Designing a minibinder against DinB, step by step

The target is damage-inducible protein DinB, or possibly one domain of it: MIAEQLLQDFDAEISNTRRTLERVPEGKNDWKCHDKSMEMGRLAMHCATLPFFGSYIILDDSMDMAQPKRPRIVLEFTTREAALKQLDEATKACREALASASDETLSAPWKFSFGDQLIANLPRSTTFRLMFFNHMIHHTAQLGVYLRLNDIPVPALYGPSADEQWSPR

The starting design is a helical minibinder of 85 residues: GFELTEEEEKAALDRIKENGTPGDMGDLMDVAALVYAYADADNEDQTMTDEQRQEILDLAESQDSEVVLDFAKLFASIYDRKANQ

Modelled complex:
Amino acid sequence: MIAEQLLQDFDAEISNTRRTLERVPEGKNDWKCHDKSMEMGRLAMHCATLPFFGSYIILDDSMDMAQPKRPRIVLEFTTREAALKQLDEATKACREALASASDETLSAPWKFSFGDQLIANLPRSTTFRLMFFNHMIHHTAQLGVYLRLNDIPVPALYGPSADEQWSPR
Amino acid sequence: GFELTEEEEKAALDRIKENGTPGDMGDLMDVAALVYAYADADNEDQTMTDEQRQEILDLAESQDSEVVLDFAKLFASIYDRKANQ
Repeated sequence: MIAEQLLQDFDAEISNTRRTLERVPEGKNDWKCHDKSMEMGRLAMHCATLPFFGSYIILDDSMDMAQPKRPRIVLEFTTREAALKQLDEATKACREALASASDETLSAPWKFSFGDQLIANLPRSTTFRLMFFNHMIHHTAQLGVYLRLNDIPVPALYGPSADEQWSPR
Repeated sequence: GFELTEEEEKAALDRIKENGTPGDMGDLMDVAALVYAYADADNEDQTMTDEQRQEILDLAESQDSEVVLDFAKLFASIYDRKANQ
């Protein structure tokens, strides 16, 4: 089943994002590596809240950028505990949506629009990977670079890092 | 203001249709996150400040994608009109 395969990848990648978020320093919200780059606090909260959008892609029939129909999300970084709480809430919502989704639902087209203008009508599973899943992985990697540039140890995600060896069980 | 004319809106949409790629979908999520940070379905004040609209434009510019920037301009224009109703 499509959902079952996605869930295996989902749990592993959420864990990687969570382990990276656990290292984000409080008090460096405005730090960025370049004037054209996202600030660390914003990047951290973007990572933490992206799984909400994963859930919306599955649960909603469409998304219209001109008329949001979901609650406001939090992009201000305050404490690590608050950021991790947002990730856990978003993860729960997305995981529950994905676990209950049929192959028919995940294969069906999903309308992404701006008012009357259709932007994309790709399968939900494709949109889930492009707009949420791969994008979260991309930003988690950026956040790891931010940790390195601030002399903060980088977690071992896909193997050892310069700072972290293989964990014993 | 941030309002686009009908001609400017059409031109932006035409560029999006002509030049958009699947890769732009991920970058559009960065813009979408700001929208959902500033406006929601349950908030009677589904409007944005000039600073918030400019922030969306600045973020889109940092992506080095004209398609993403065109989306951000359309978006800022719509929320500018909402603020002036």

The site on DinB combines hydrophobic side chains (L50, F53, M131) with histidines (H46, H135, H139) and R42, all in helices. Strands contribute F112, F114, I119 and A120, and a loop running from M65 to L75 offers both side chains and backbone groups. Every structure and binding outcome here comes from prediction, and nothing was measured. Each step mutates the parent, meaning the best binder so far.

Q: Binder E55, in helix 3, forms a salt bridge with target R42. What does E55→P do?

A: It is predicted to bind far more weakly, and the binder can no longer be placed reliably. Proline removes the negative charge and lacks the backbone NH that a helix needs, so both the salt bridge and the helix probably suffer. The parent stays.

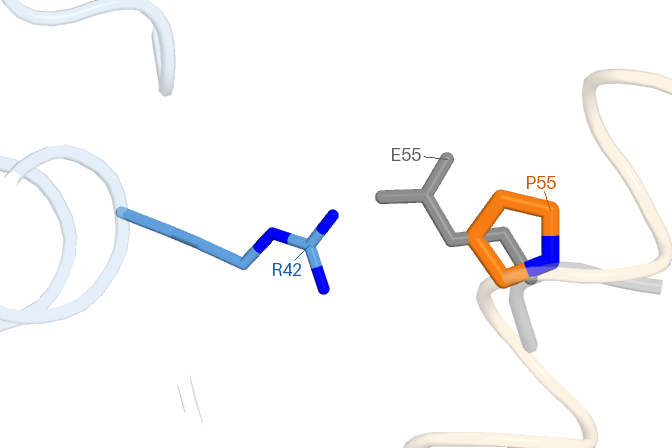
E55→P beside target R42, with the old side chain in gray, the new one in orange and target residues in blue. In every panel, a dashed line is a polar contact in that particular model; only those that persist from model to model count as bonds in the text.

Q: Binder D30, in helix 2, hydrogen bonds to target H46, H135 and H139. How does D30→N fare?

A: It scores far below the parent and is dropped. The binding arrangement becomes uncertain. Asparagine is about the size of aspartate but is neutral and replaces an acceptor oxygen with a donor group, which suggests that the histidines need the carboxylate itself.

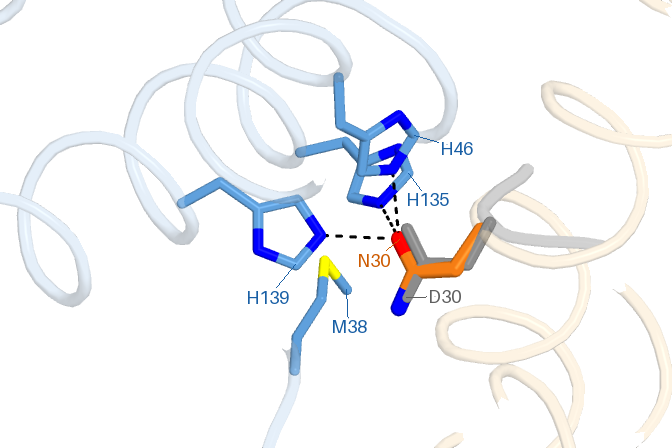
D30→N with target M38, H46, H135 and H139.

Q: Binder G26, in helix 2, hydrogen bonds to target H135 through its backbone. What if G26→H is combined with D30→N at the histidine cluster?

A: The pair comes out far behind in the prediction, again without a dependable placement, and neither is kept. Histidine may crowd the space glycine leaves open, but D30→N alone already causes a large loss, so the effect of G26→H is unknown.

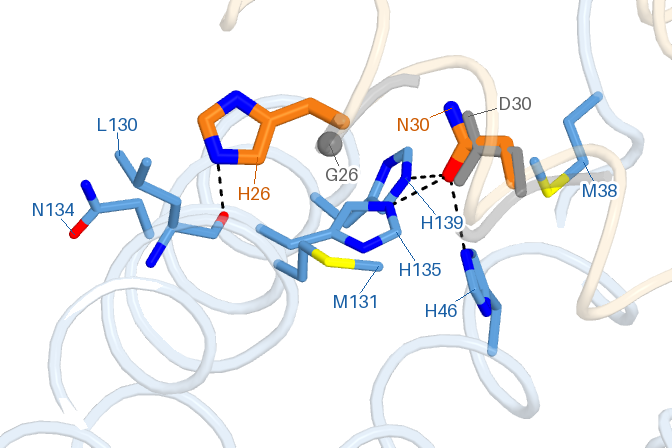
G26→H and D30→N among target residues including H46, M131, H135 and H139.

Q: Binder I78, in helix 4, rests against target F114. What follows from I78→H?

A: The variant is predicted to bind far more tightly and becomes the parent. H78 keeps the F114 contact, reaches target A66 and hydrogen bonds to its backbone. A ring with polar nitrogens seems to suit this spot between an aromatic side chain and an exposed loop. Elsewhere, binder L28 gains target F112 and I119, while binder K17 loses its hydrogen bond to target Q117.

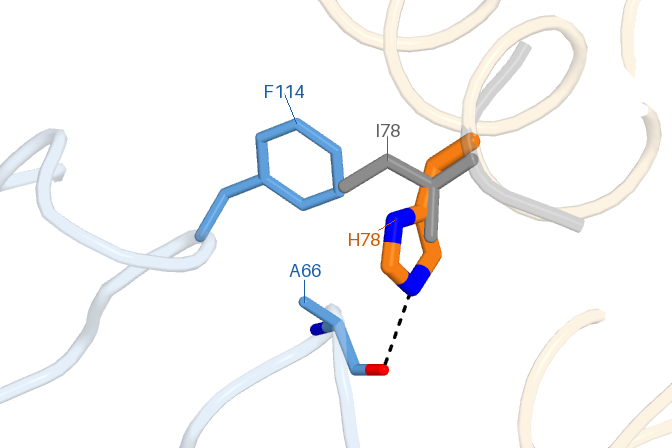
I78→H with target A66 and F114.

Q: In this parent, binder loop residue Q46 hydrogen bonds to the backbone of target P68. What about Q46→Y?

A: It is predicted to impair binding, so Q46 stays. Tyrosine finds no lasting contact, and the backbone hydrogen bond between binder A41 and target R70 also disappears. Glutamine's flexible amide probably helps hold the two loops together.

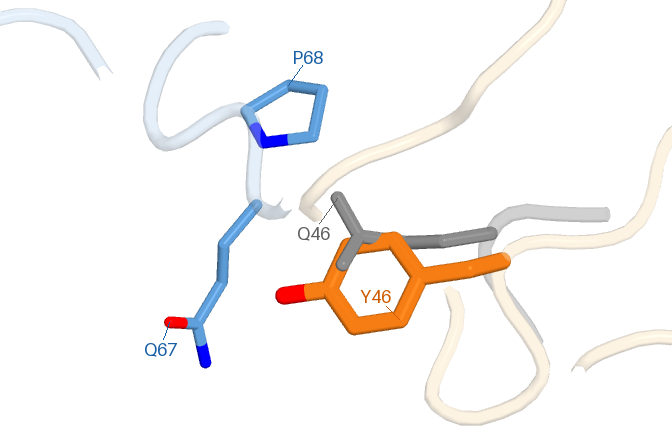
Q46→Y with target Q67 and P68.

Q: Binder Y36, in helix 2, lies against target F53, M63, M65, P68, R70 and I73. Binder loop residue A41 touches target K69 and R70 and pairs with the R70 backbone. How do Y36→F and A41→P fare together?

A: They score below the parent and are set aside. Both positions lose R70 while keeping their other partners, and binder D40 loses contacts with the same target loop. Proline cannot donate a backbone hydrogen bond and phenylalanine lacks the hydroxyl, so either could be responsible.

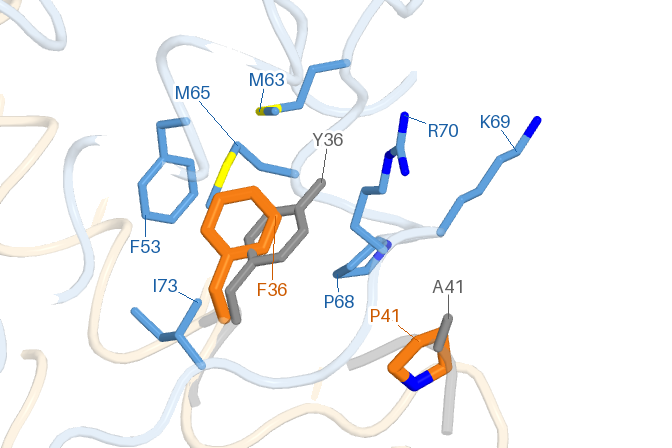
Y36→F and A41→P with target F53, M63, M65, P68, K69, R70 and I73.

Q: Binder A33, in helix 2, only brushes target H46, F53, I73 and L75, while E55 pairs with target R42. What happens with A33→Y and E55→L?

A: Predicted binding is much weaker, and the parent stands. Y33 presses against target H46, T49, L50, F53 and I73 and hydrogen bonds to T49, while L55 gives up the salt bridge. The lost charge, crowding by tyrosine, or both may outweigh the added contacts.

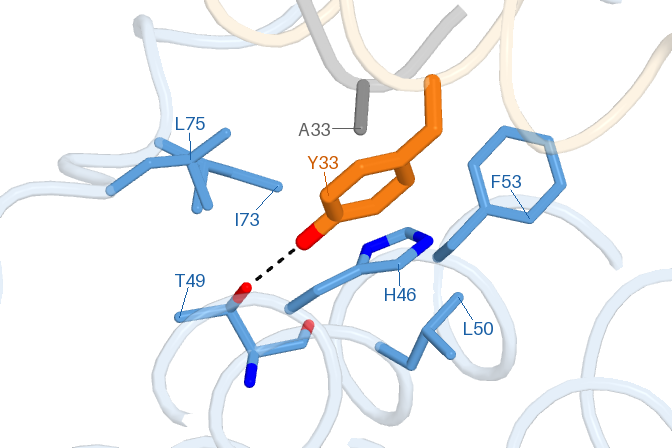
A33→Y with target H46, T49, L50, F53, I73 and L75.

Q: Binder V35, in helix 2, sits against target M65. What is the effect of V35→S?

A: It scores far below the parent, so valine stays. Serine makes no consistent contact, and binder A41 loses its backbone bond to target R70. A small polar side chain is probably a poor cover for the greasy methionine.

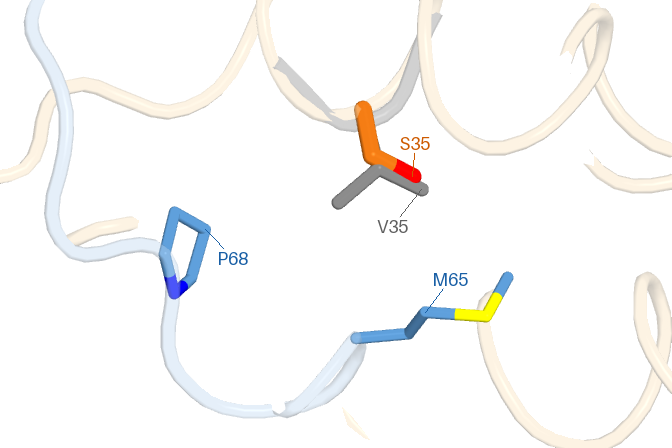
V35→S with target M65 and P68.

Q: Binder M25, in helix 2, nestles among target F112, A120, L130 and M131. Binder S62, in helix 3, touches target K36 and hydrogen bonds to its backbone. What do M25→R and S62→P do?

A: Together they are predicted to impair binding greatly, and neither is kept. R25 bonds to the backbone of target I119 but leaves F112, L130 and M131. P62 still touches K36 without the hydrogen bond. A charge in a hydrophobic patch and a proline in a helix are both plausible causes.

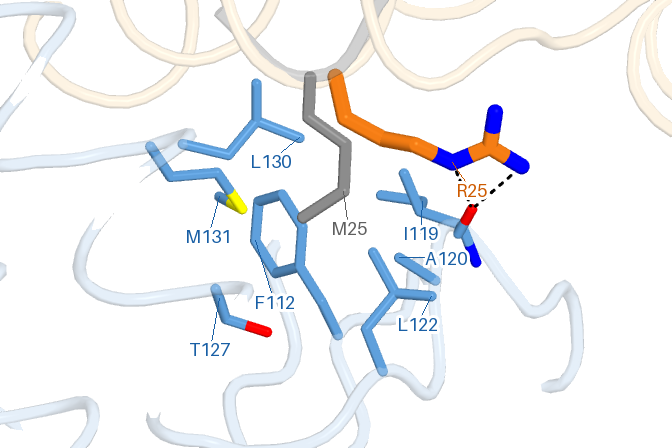
M25→R among target residues including F112, I119, A120, L130 and M131.

Q: Binder L34, in helix 2, leans on target R42. How does L34→Y compare?

A: It comes out behind in the prediction, and leucine remains. Tyrosine keeps R42 and adds target L75, and binder A33 settles against target F53. These contacts do not explain the loss.

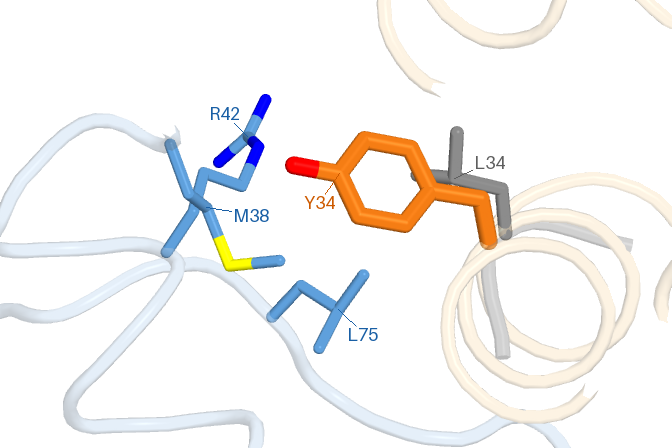
L34→Y with target M38, R42 and L75.

Q: Binder G20, in the loop before helix 2, has no regular partner on the target. What does G20→L bring?

A: It is predicted to improve binding and joins the parent. L20 only grazes target I119 and A120, but its binder neighbors engage: I16 meets target I119, P22 meets target L130, and K17 regains target Q117, although L28 loses I119. Replacing flexible glycine may settle the loop in a useful position.

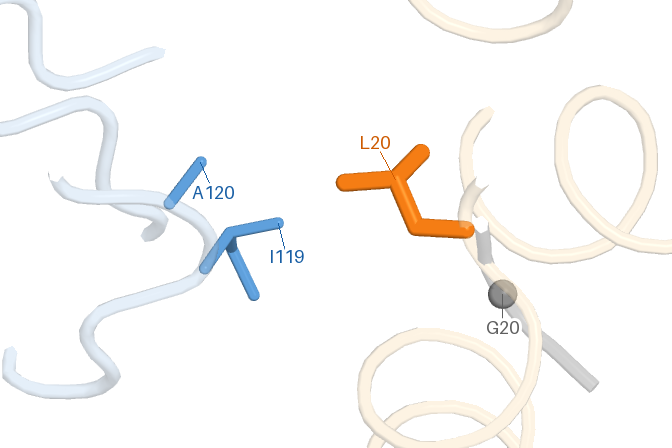
G20→L with target I119 and A120.

Q: Binder L34 now lightly touches target R42 and L75, and binder H78 spans target A66 and F114. What happens with L34→K and H78→N?

A: The variant scores far below the parent and is dropped. K34 puts a positive charge near R42, which should repel it. N78 keeps F114 but loses A66 and its backbone hydrogen bond. That fits the earlier comparison of isoleucine with histidine, though the two mutations cannot be separated here.

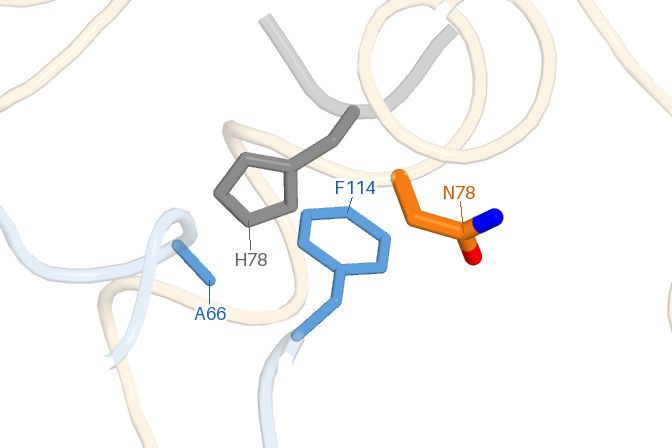
H78→N with target A66 and F114.

Q: Binder loop residue D40 touches target P71 and R72 and hydrogen bonds to the R72 backbone. Binder F75, in helix 4, contacts target M65 and F114. How do D40→G and F75→V fare?

A: They come out ahead in the prediction, and both enter the parent. G40 merely skims the target loop, and V75 keeps only F114. Binder L20 now sits firmly on target I119 and A120, while binder Y36 trades target I73 for Y56. Smaller residues may let the binder reseat itself, but neither mutation can be credited alone.

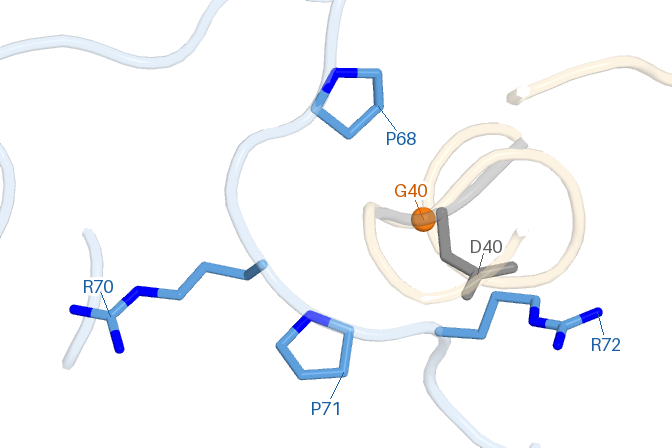
D40→G with target P68, R70, P71 and R72.

Q: Binder D27, in helix 2, is just within reach of target H135. What does D27→E do?

A: Predicted binding is essentially unchanged, and D27 stays. Glutamate carries the same charge and remains just as marginal to H135, so the extra length seems to matter little.

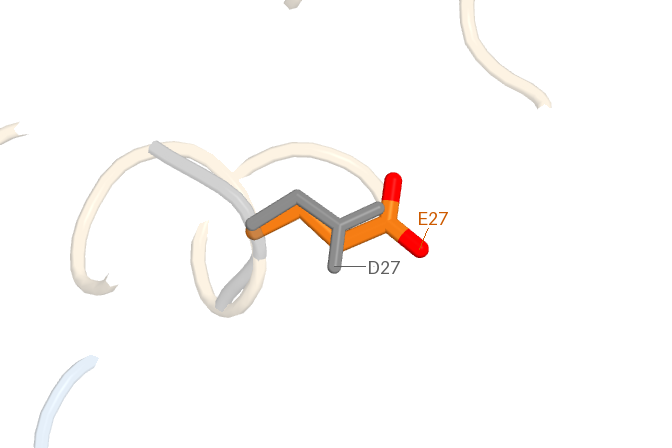
D27→E, with no target residue near enough to be drawn.

Q: Binder loop residue D42 touches target P71 and R72, forming a salt bridge with R72 and a hydrogen bond to its backbone. What about D42→S?

A: It scores about level with the parent, which is retained. Serine still touches R72 but loses P71 and the polar bonds. Backbone hydrogen bonds appear between binder Y36 and target I73 and between binder A41 and target R72, and these may compensate.

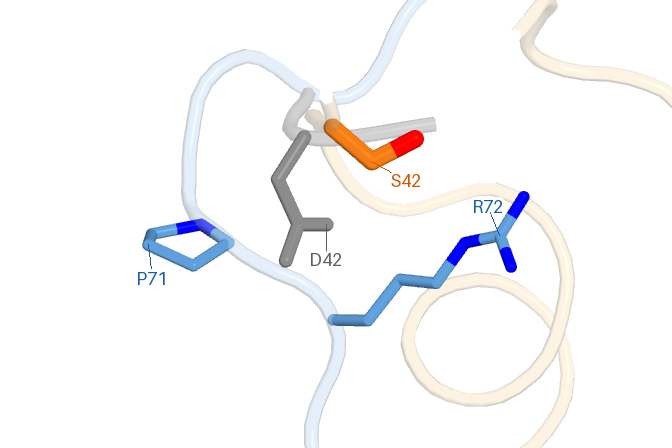
D42→S with target P71 and R72.

Q: Binder L74, in helix 4, lies against target F114. How does L74→M compare?

A: The two come out about even in the prediction, so leucine stays. Methionine makes the same contact, suggesting that either hydrophobic side chain can cover this ring.

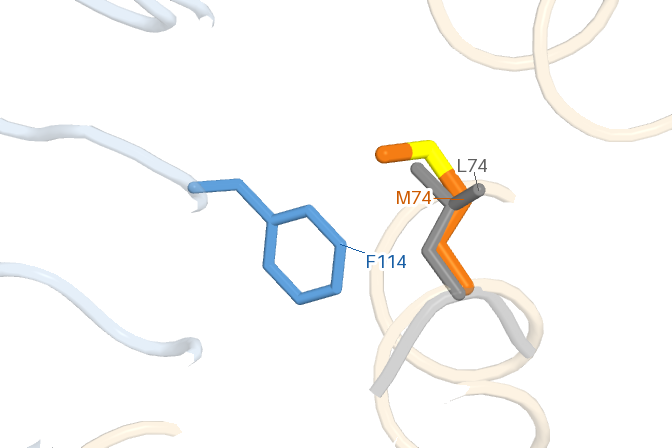
L74→M with target F114.

Q: Binder loop residue N43 rests on target R72. What follows from N43→D?

A: It is predicted to bind about as tightly as the parent and is not adopted. Aspartate keeps the contact, and binder Y36 regains its backbone bond to target I73. No salt bridge to R72 appears, which may be why the added charge brings no clear gain.

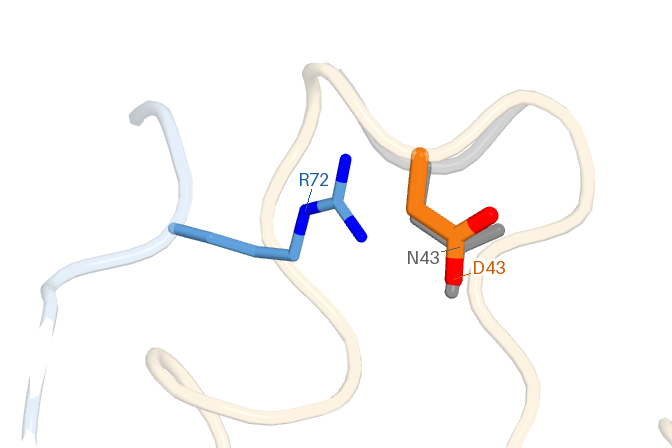
N43→D with target R72.

The best design in the series carries G20→L, D40→G, F75→V and I78→H. It has a confidently modelled interface and is predicted to bind far more tightly than the start.

Its sequence is: GFELTEEEEKAALDRIKENLTPGDMGDLMDVAALVYAYAGADNEDQTMTDEQRQEILDLAESQDSEVVLDFAKLVASHYDRKANQ

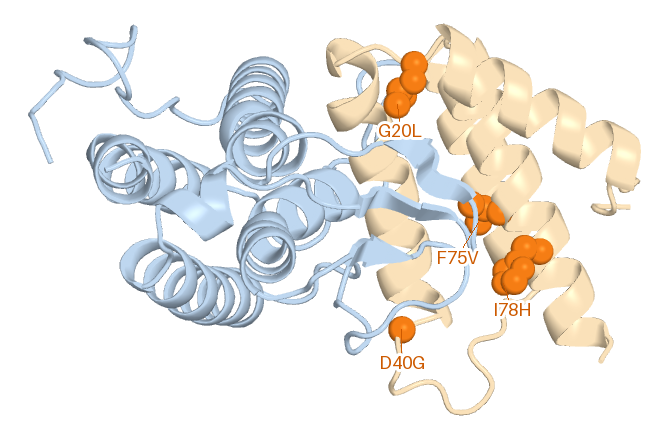
The final complex, with the target in pale blue, the binder in pale orange and the side chains that differ from the start as orange spheres.

The predictions favor a binder whose helix 2 presents the D30 carboxylate to target H46, H135 and H139, with nonpolar or aromatic side chains at M25, M29, V35 and Y36 covering the surface around target F53, M65 and M131. In helix 4 they favor histidine at 78, reaching both target F114 and the A66 backbone, with leucine or methionine at 74. They also favor an acidic E55 opposite target R42, the Q46 amide near target P68, leucine at 20 and 34, and the small G40 and V75 as a pair. Binder positions 27, 42 and 43 tolerate the substitutions tried.

The predictions argue against neutralizing D30, putting serine at 35, tyrosine at 34 or 46, or proline at 55. With less certainty, because these came in pairs, they disfavor positive charges at 25 and 34, bulk at 33, and proline at 41 or 62. Across the series, matching the local chemistry is a better guide to predicted binding than simply adding contacts.